The target is a DUF1795 domain-containing protein from Serratia.

Target sequence: MNNITYRMNEGKISIPENWRDDSMQVFVVPDDSGVNLVINRTPVPVGLDCEAYYAETLEQFQNSLPGFKELARNQIPLDGAQAQTLEYRWKSPEGEMHQYVVMQVRQALLLTFTVTSPNALAESQRDYFQQIIQSFSAE

Starting minibinder: ERERERGERKELRVRLIMENVKGKPYVYDLKFPYDDDDPYIPGFIKLVLVQIMSAYLSAKYKSRR

Computed backbone of the complex, before any changes:
Amino acid sequence: MNNITYRMNEGKISIPENWRDDSMQVFVVPDDSGVNLVINRTPVPVGLDCEAYYAETLEQFQNSLPGFKELARNQIPLDGAQAQTLEYRWKSPEGEMHQYVVMQVRQALLLTFTVTSPNALAESQRDYFQQIIQSFSAE
Amino acid sequence: ERERERGERKELRVRLIMENVKGKPYVYDLKFPYDDDDPYIPGFIKLVLVQIMSAYLSAKYKSRR
């Protein structure tokens, strides 16, 4: 019965080491633009066909997000391997949103980085956030 | 939640009821097509919810200028 020390901005807490860490990180750009970066992780089955999983993820977004309009999909390097990008807009009840997503299957997890803006992202803005995302390195 | 076949795939439907930033309620009617023994559905639900949450946060922290 072993615990780990889990650290947060406010301090630390003792968590059993066999619990799955399903944390999410949220960062808000402090310029009142409304832009944010969310980092999320989702379990995936072992032995997964990564390309099929990326395609299925795109279909789920299309089926669920009102007014979904794909703008681009590409691949970029992330921590020494390829990551799938997806860029799209959709009509939320808060207004039309622009999202840029970078996702990568890592062992039994899908790691996703989502940039969300209430305005269209200029290419320079997208490149800036891509650079931040590409600073990810597993330790 | 309901199942519904479409072509050769079933469809899980989820109603998400939430308030927008101004406190006005609204409903997402989310749809997740899947194969019968597809283990991916819980992960896809979370992914869609994250995109929706990010939109809510975007509106919450936006200056109305």
């Amino acid at each position: 019965m072993n615990n780990i020390t889990y650290r947060m901005n406010e301090g630390k807490i003792s968590i059993p080491e066999n619990w799955r860490d399903d944390s999410m990180q949220v960062f808000v750009v402090p310029d009142d633009s409304g832009v944010n970066l969310v980092i999320n992780r989702t379990p995936v089955p072992v032995g997964l066909d990564c390309e099929a999983y990326y395609a299925e993820t795109l279909e789920q977004f299309q089926n669920s997000l009102p007014g979904f309009k794909e703008l681009a999909r590409n691949q970029i390097p992330l921590d020494g391997a390829q990551a799938q990008t997806l860029e799209y807009r959709w009509k939320s009840p808060e207004g039309e949103m622009h999202q840029y997503v970078v996702m990568q299957v890592r062992q039994a997890l899908l790691l996703t980085f989502t940039v969300t803006s209430p305005n269209a992202l200029a290419e320079s803005q997208r490149d800036y956030f891509q650079q931040i995302i590409q600073s990810f390195s597993a330790e | 939640e309901r199942e519904r076949e479409r072509g050769e795939r079933k469809e899980l439907r989820v109603r998400l009821i939430m308030e927008n930033v101004k406190g006005k309620p609204y409903v997402y009617d989310l749809k997740f097509p899947y194969d019968d023994d597809d283990p991916y559905i819980p992960g896809f639900i979370k992914l869609v919810l994250v995109q929706i949450m990010s939109a809510y946060l975007s509106a919450k922290y936006k200056s109305r200028r």

Every structure and binding change described here was predicted by a computational model, and none was measured.

## Step 1: Positions 21, 33 and 63

Swapping the binder's V to P at position 21, P to L at position 33 and S to E at position 63 lowered predicted affinity. V21 and S63 had made backbone hydrogen bonds to the target's E94 and D32, while P33 had only grazed the surface. Proline may have disturbed the loop at 21, but the variant could not be placed reliably, leaving the cause open. The starting design remained the incumbent.

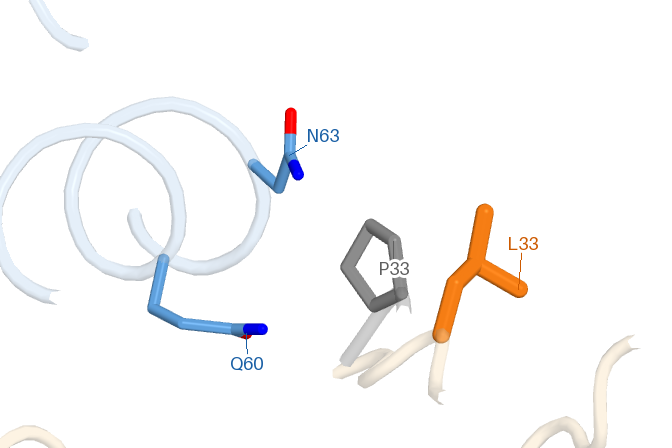
P to L at position 33 near target Q60 and N63, with the old side chain gray, the new one orange and target residues blue. Here and below, any dashes link polar atoms that lie close in one sampled model; the text counts only contacts that most of the models share.

## Step 2: Positions 44, 51 and 54

With F to R at position 44, Q to W at position 51 and S to Y at position 54, expected binding fell sharply. All three sat on the binder's helix. F44 had covered target Y53 and its neighbors, Q51 had hydrogen-bonded to target Y88 and T114, and S54 had rested against target T116. No credible complex emerged, perhaps because this close-fitting face could not take the added charge and bulk.

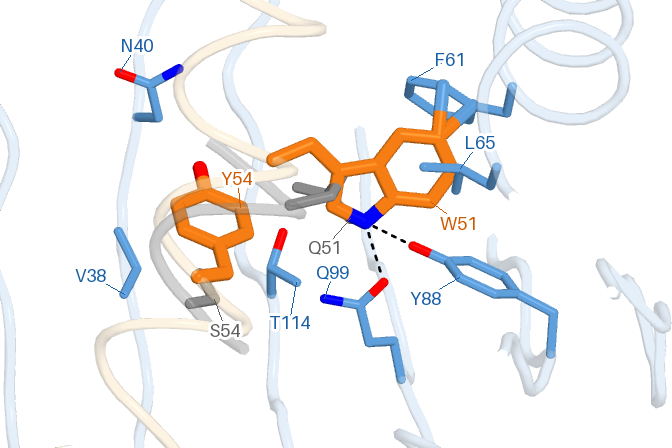
Q to W at position 51 and S to Y at position 54, with target F61, Y88, Q99 and T114.

## Step 3: Positions 9, 28 and 55

The binder with R to H at position 9, Y to M at position 28 and A to L at position 55 was a far weaker predicted hit than the incumbent. R9 had formed a salt bridge with target E56, while Y28 and A55 had both leaned on target W90. Leucine may have crowded that spot, though there was no dependable structure to check.

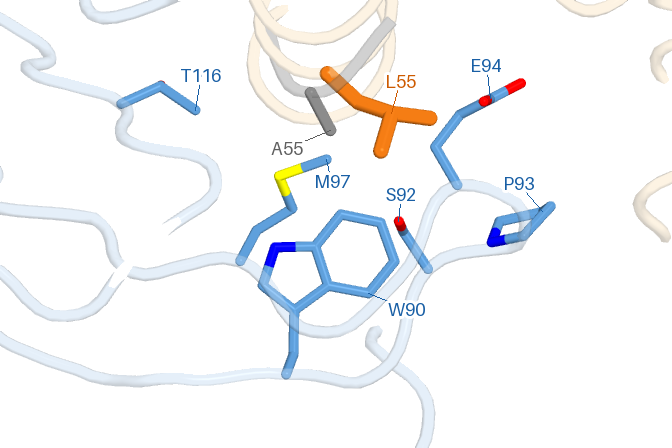
A to L at position 55 beside target W90 and M97.

## Step 4: Positions 31, 44 and 46

In simulations, the variant with K to E at position 31, F to M at position 44 and K to Y at position 46 was predicted to bind less favorably than the incumbent. Position 31 stayed peripheral, and M44 kept the old ring's neighbors except target T57. Y46 lay against target M24 and N40 but lacked lysine's hydrogen bonds to N40 and the R41 backbone. Any of the swaps could have contributed.

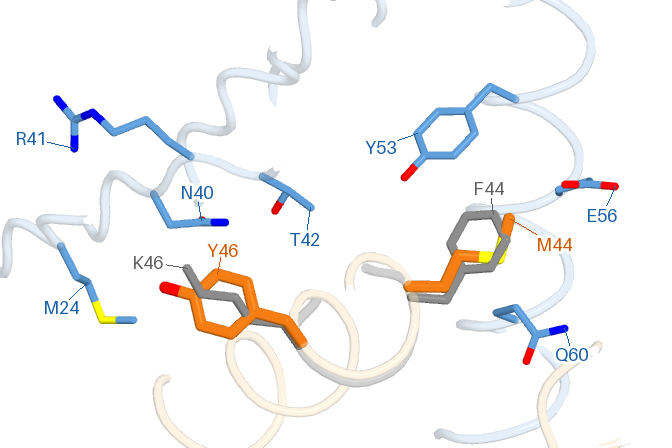
K to Y at position 46 and F to M at position 44, with target M24, N40, Y53 and Q60.

## Step 5: Position 20

A lone swap, N to T at position 20, raised predicted affinity. On the binder's first strand, asparagine had only brushed target P93 and E94. Threonine settled against both, and the binder's V21 also nestled against E94. Threonine's branched side chain suits strands and may have steadied this edge against the target loop. This design became the incumbent.

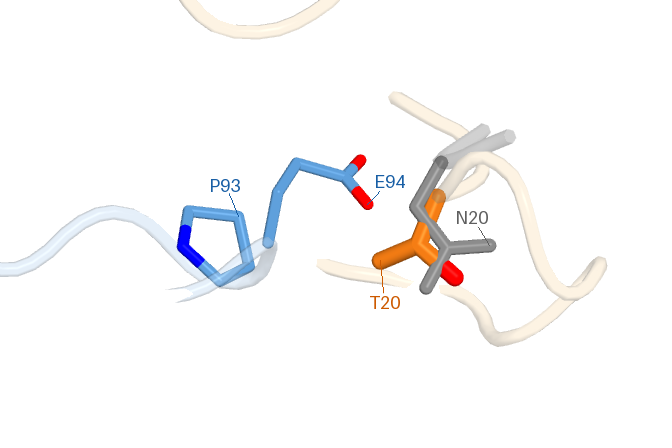
N to T at position 20 next to target P93 and E94.

## Step 6: Position 58

With S to A at position 58, binding was predicted to hold about steady. This helix residue gave up a hydrogen bond to the backbone of target G34, kept its contact with M97 and reached P118. The binder's K62 also gained a hydrogen bond to target N119. The gains and loss plausibly canceled, and the incumbent stayed.

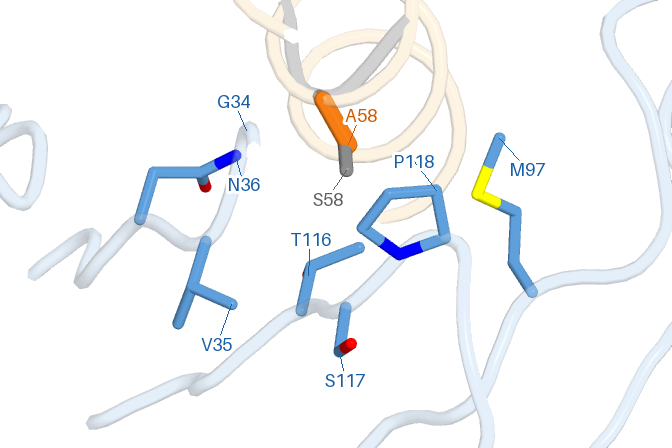
S to A at position 58 among target G34, M97 and P118.

## Step 7: Positions 57, 58 and 64

Combining L to I at position 57, S to D at position 58 and R to H at position 64 gave a weaker predicted hit. I57 sat more snugly on target V26 and N36, and position 64 still had no lasting partner. D58 lost serine's hold on target G34 and M97, suggesting that a charge was unwelcome beside the nonpolar methionine, although that swap was not tested alone.

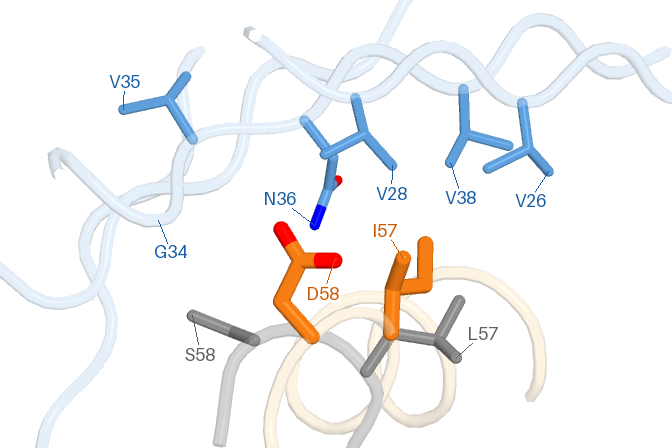
S to D at position 58 and L to I at position 57 near target V26, G34 and N36, with the old binder overlaid on the new pose.

## Step 8: Positions 47, 55 and 58

The variant with L to T at position 47, A to Y at position 55 and S to Y at position 58 was computed to bind far less favorably than the incumbent. L47 had met the target's hydrophobic F61 and L110, while A55 and S58 had flanked its M97. Shrinking the first and enlarging the others could each have spoiled the fit, and no trustworthy arrangement was found.

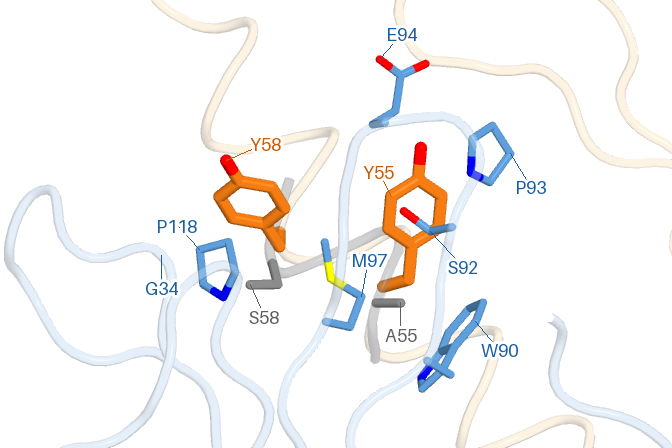
A to Y at position 55 and S to Y at position 58, with target W90, M97 and P118.

## Step 9: Positions 20, 57 and 58

After T to W at position 20, L to S at position 57 and S to L at position 58, predicted affinity dropped steeply. T20 had fitted against target P93 and E94, S58 had adjoined target G34 and M97, and L57 had made only glancing contact. The larger residues may not have fitted, but the complex was too uncertain to tell.

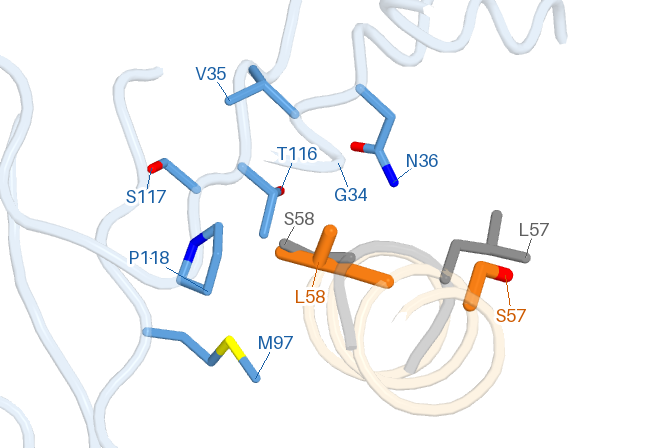
S to L at position 58 and L to S at position 57, with target G34, N36 and M97.

## Step 10: Positions 31, 57 and 61

With K to R at position 31, L to Y at position 57 and Y to A at position 61, expected binding was reduced. Position 31 lost a backbone hydrogen bond to target S64, and Y57 merely skimmed target N36. A61 no longer reached target V28 as the ring had. Uncovering that hydrophobic residue may have been part of the cost.

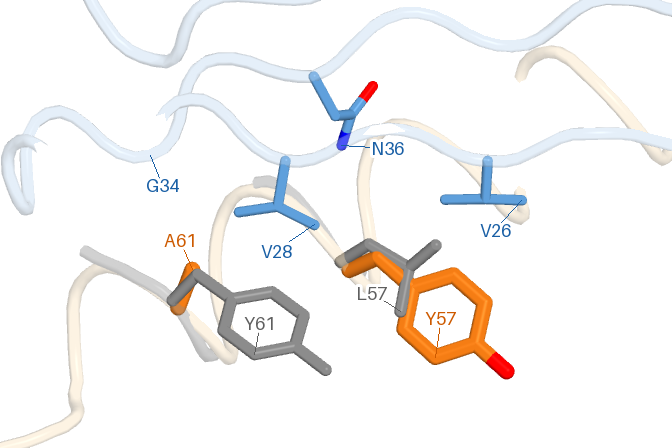
Y to A at position 61 and L to Y at position 57 near target V26, V28 and N36.

## Step 11: Positions 33, 58 and 65

The binder with P to L at position 33, S to A at position 58 and R to Q at position 65 was a stronger predicted hit and became the incumbent. On the second strand, L33 gained a backbone hydrogen bond to target Q60. A58 again met target M97 and P118, while position 65 stayed unengaged. Since A58 alone had been neutral, L33 was a plausible contributor: leucine has the backbone NH that proline lacks. Its effect was never isolated, however, and it had also appeared in step 1, where predicted affinity fell.

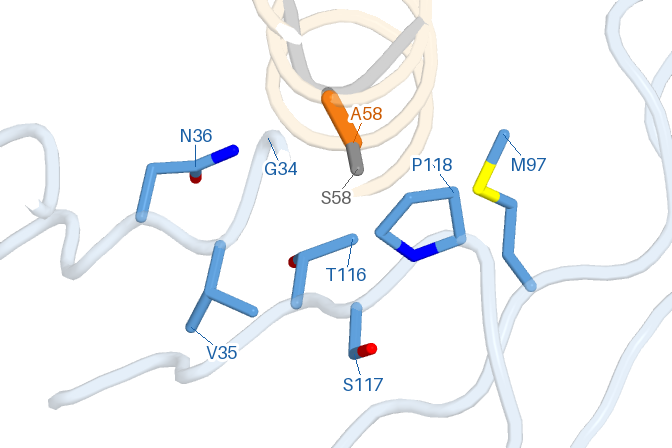
S to A at position 58 with target G34, M97 and P118.

## Step 12: Position 20

In simulations, the variant with T to R at position 20 was predicted to bind far less favorably than the incumbent. Arginine found no stable partner where threonine had touched target P93 and E94. The binder's V21 also lost its grip on E94, hydrogen bond included, and its A58 left target M97. Even beside a glutamate, a compact fit apparently mattered more than a positive charge.

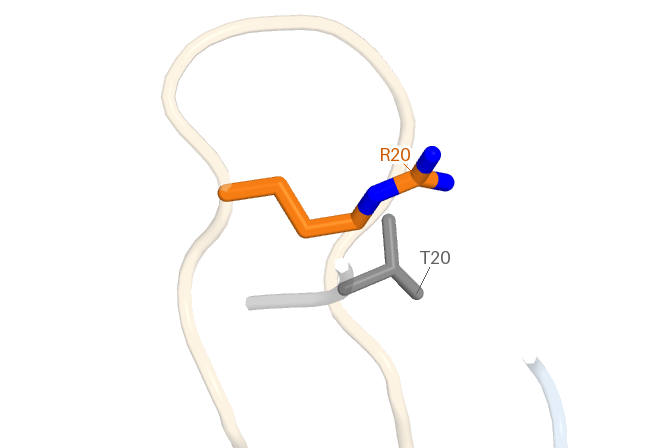
T to R at position 20, with the old binder overlaid on the new pose and no target residue near enough to draw.

## Step 13: Position 46

Swapping K to R at position 46 left predicted affinity essentially flat. Arginine kept lysine's hydrogen bond to target N40 and contact with T42, and added hydrogen bonds to the backbone of target D22 and S23. These may have done little more than replace bonds to water. The swap was not kept.

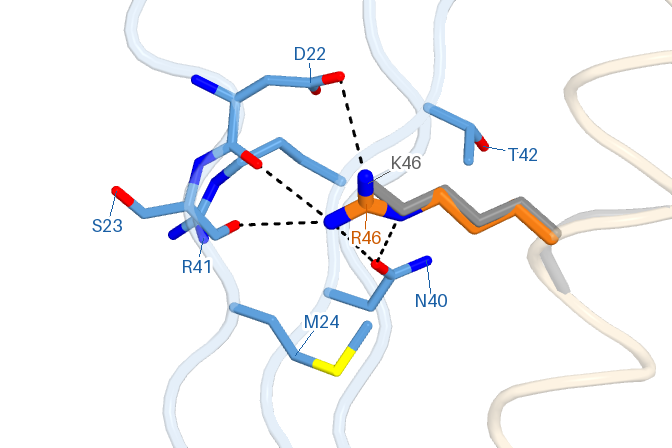
K to R at position 46 among target D22, S23, N40 and T42.

## Step 14: Positions 35, 41 and 53

With D to V at position 35, I to L at position 41 and M to K at position 53, predicted binding was enhanced, and all three were carried forward. Positions 35 and 41 had no persistent target contact before or after. On the helix, K53 kept methionine's contact with target M24 but not V38. Elsewhere, the binder's Q51 gained a hydrogen bond to target Q99 and its L57 closed on target V26, while its K46 let go of target N40 and T42. These mixed changes did not clearly explain the gain.

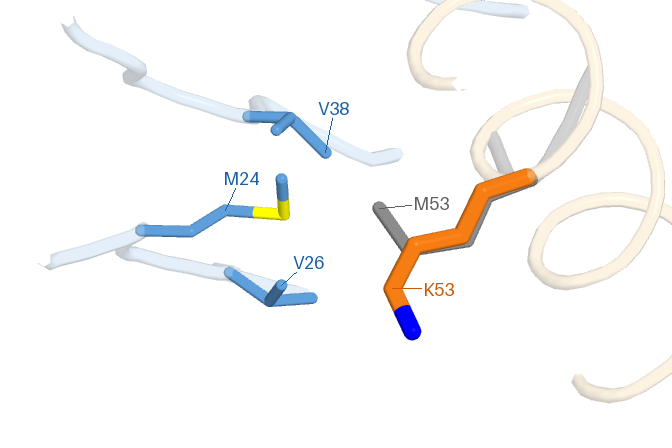
M to K at position 53 near target M24, V26 and V38.

## Step 15: Position 48

The binder with V to A at position 48 was a far weaker predicted hit. Valine had pressed against target F61 and S64, whereas alanine scarcely reached S64. Farther along the helix, Q51 lost its hydrogen bond to target T114 and I52 parted from target W90. Valine's bulk probably helped seat the whole helix.

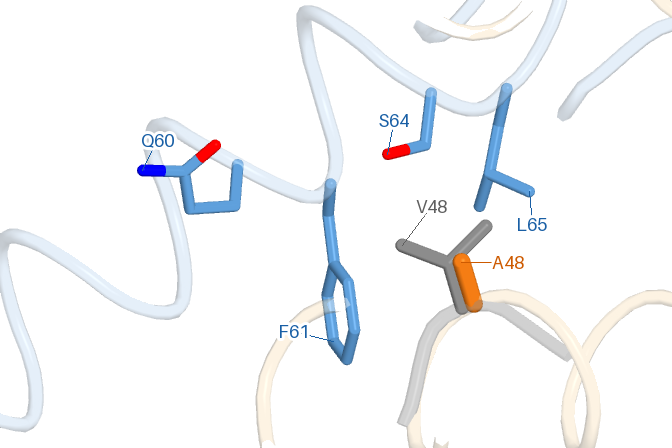
V to A at position 48 beside target F61, S64 and L65.

## Step 16: Position 55

Modeled with A to S at position 55, the design was expected to bind far less favorably than the incumbent. Alanine's methyl group had been tucked against target W90 and M97, and adding just a hydroxyl left no convincing binding mode. The likely explanation was a tight, nonpolar site, which also fitted the results with leucine and tyrosine in steps 3 and 8.

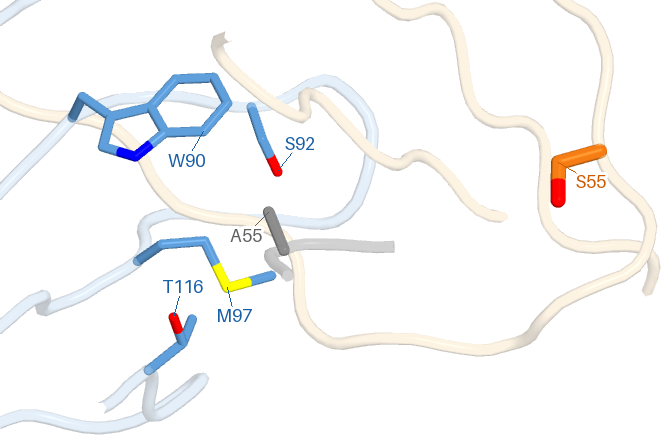
A to S at position 55 near target W90 and M97, with the variant overlaid on the earlier design's pose.

## Step 17: Positions 44, 52 and 57

Together, F to L at position 44, I to Y at position 52 and L to T at position 57 sent predicted affinity far down. L44 kept the same target neighbors. Y52 retained target L65 and W90, adding contact with P93 and a hydrogen bond to the S64 backbone, while position 57 shifted from target V26 to N36. Elsewhere, the binder's Y28 lost target W90 and its R4 lost a salt bridge to target E56. The new tyrosine may have displaced Y28, but the contacts did not account for so large a drop.

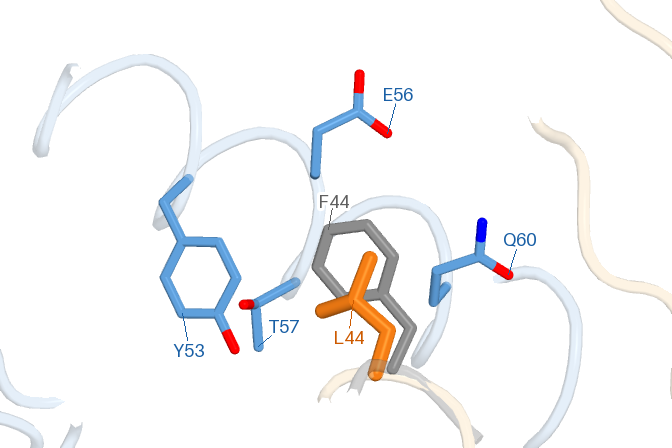
F to L at position 44 against target Y53, E56, T57 and Q60.

## What this target wants

The best design came from step 14 and was predicted to bind far better than the start. It carried T20 from step 5, L33, A58 and Q65 from step 11, and V35, L41 and K53 from step 14.

Final sequence: ERERERGERKELRVRLIMETVKGKPYVYDLKFLYVDDDPYLPGFIKLVLVQIKSAYLAAKYKSRQ

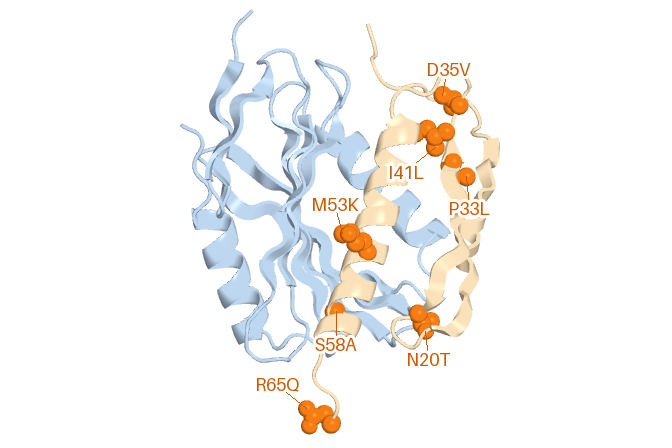
The final complex, with the target pale blue, the binder pale orange and side chains that differ from the start as orange spheres.

The predictions favor a helix with a closely fitted, mostly nonpolar face. The firmest evidence comes from single swaps in the binder: keep valine at 48 against target F61, alanine at 55 against target W90 and M97, and, on the first strand, a compact threonine at 20 against target P93 and E94. Avoid shrinking 48, adding polarity or probably bulk at 55, or putting a long, charged residue at 20.

Combined swaps give more tentative support to the binder's aromatic Y28, F44 and Y61, its aliphatic L47 and I52, and a small residue at 54. They also favor keeping Q51 for hydrogen bonds to target Q99 and T114, and a backbone at 33 that can bond to target Q60. Binder position 58 accepts serine or alanine, whereas every combination with a larger or charged residue there was predicted to bind worse. At 46, lysine and arginine serve about equally, so extra hydrogen bonds need not mean stronger predicted binding.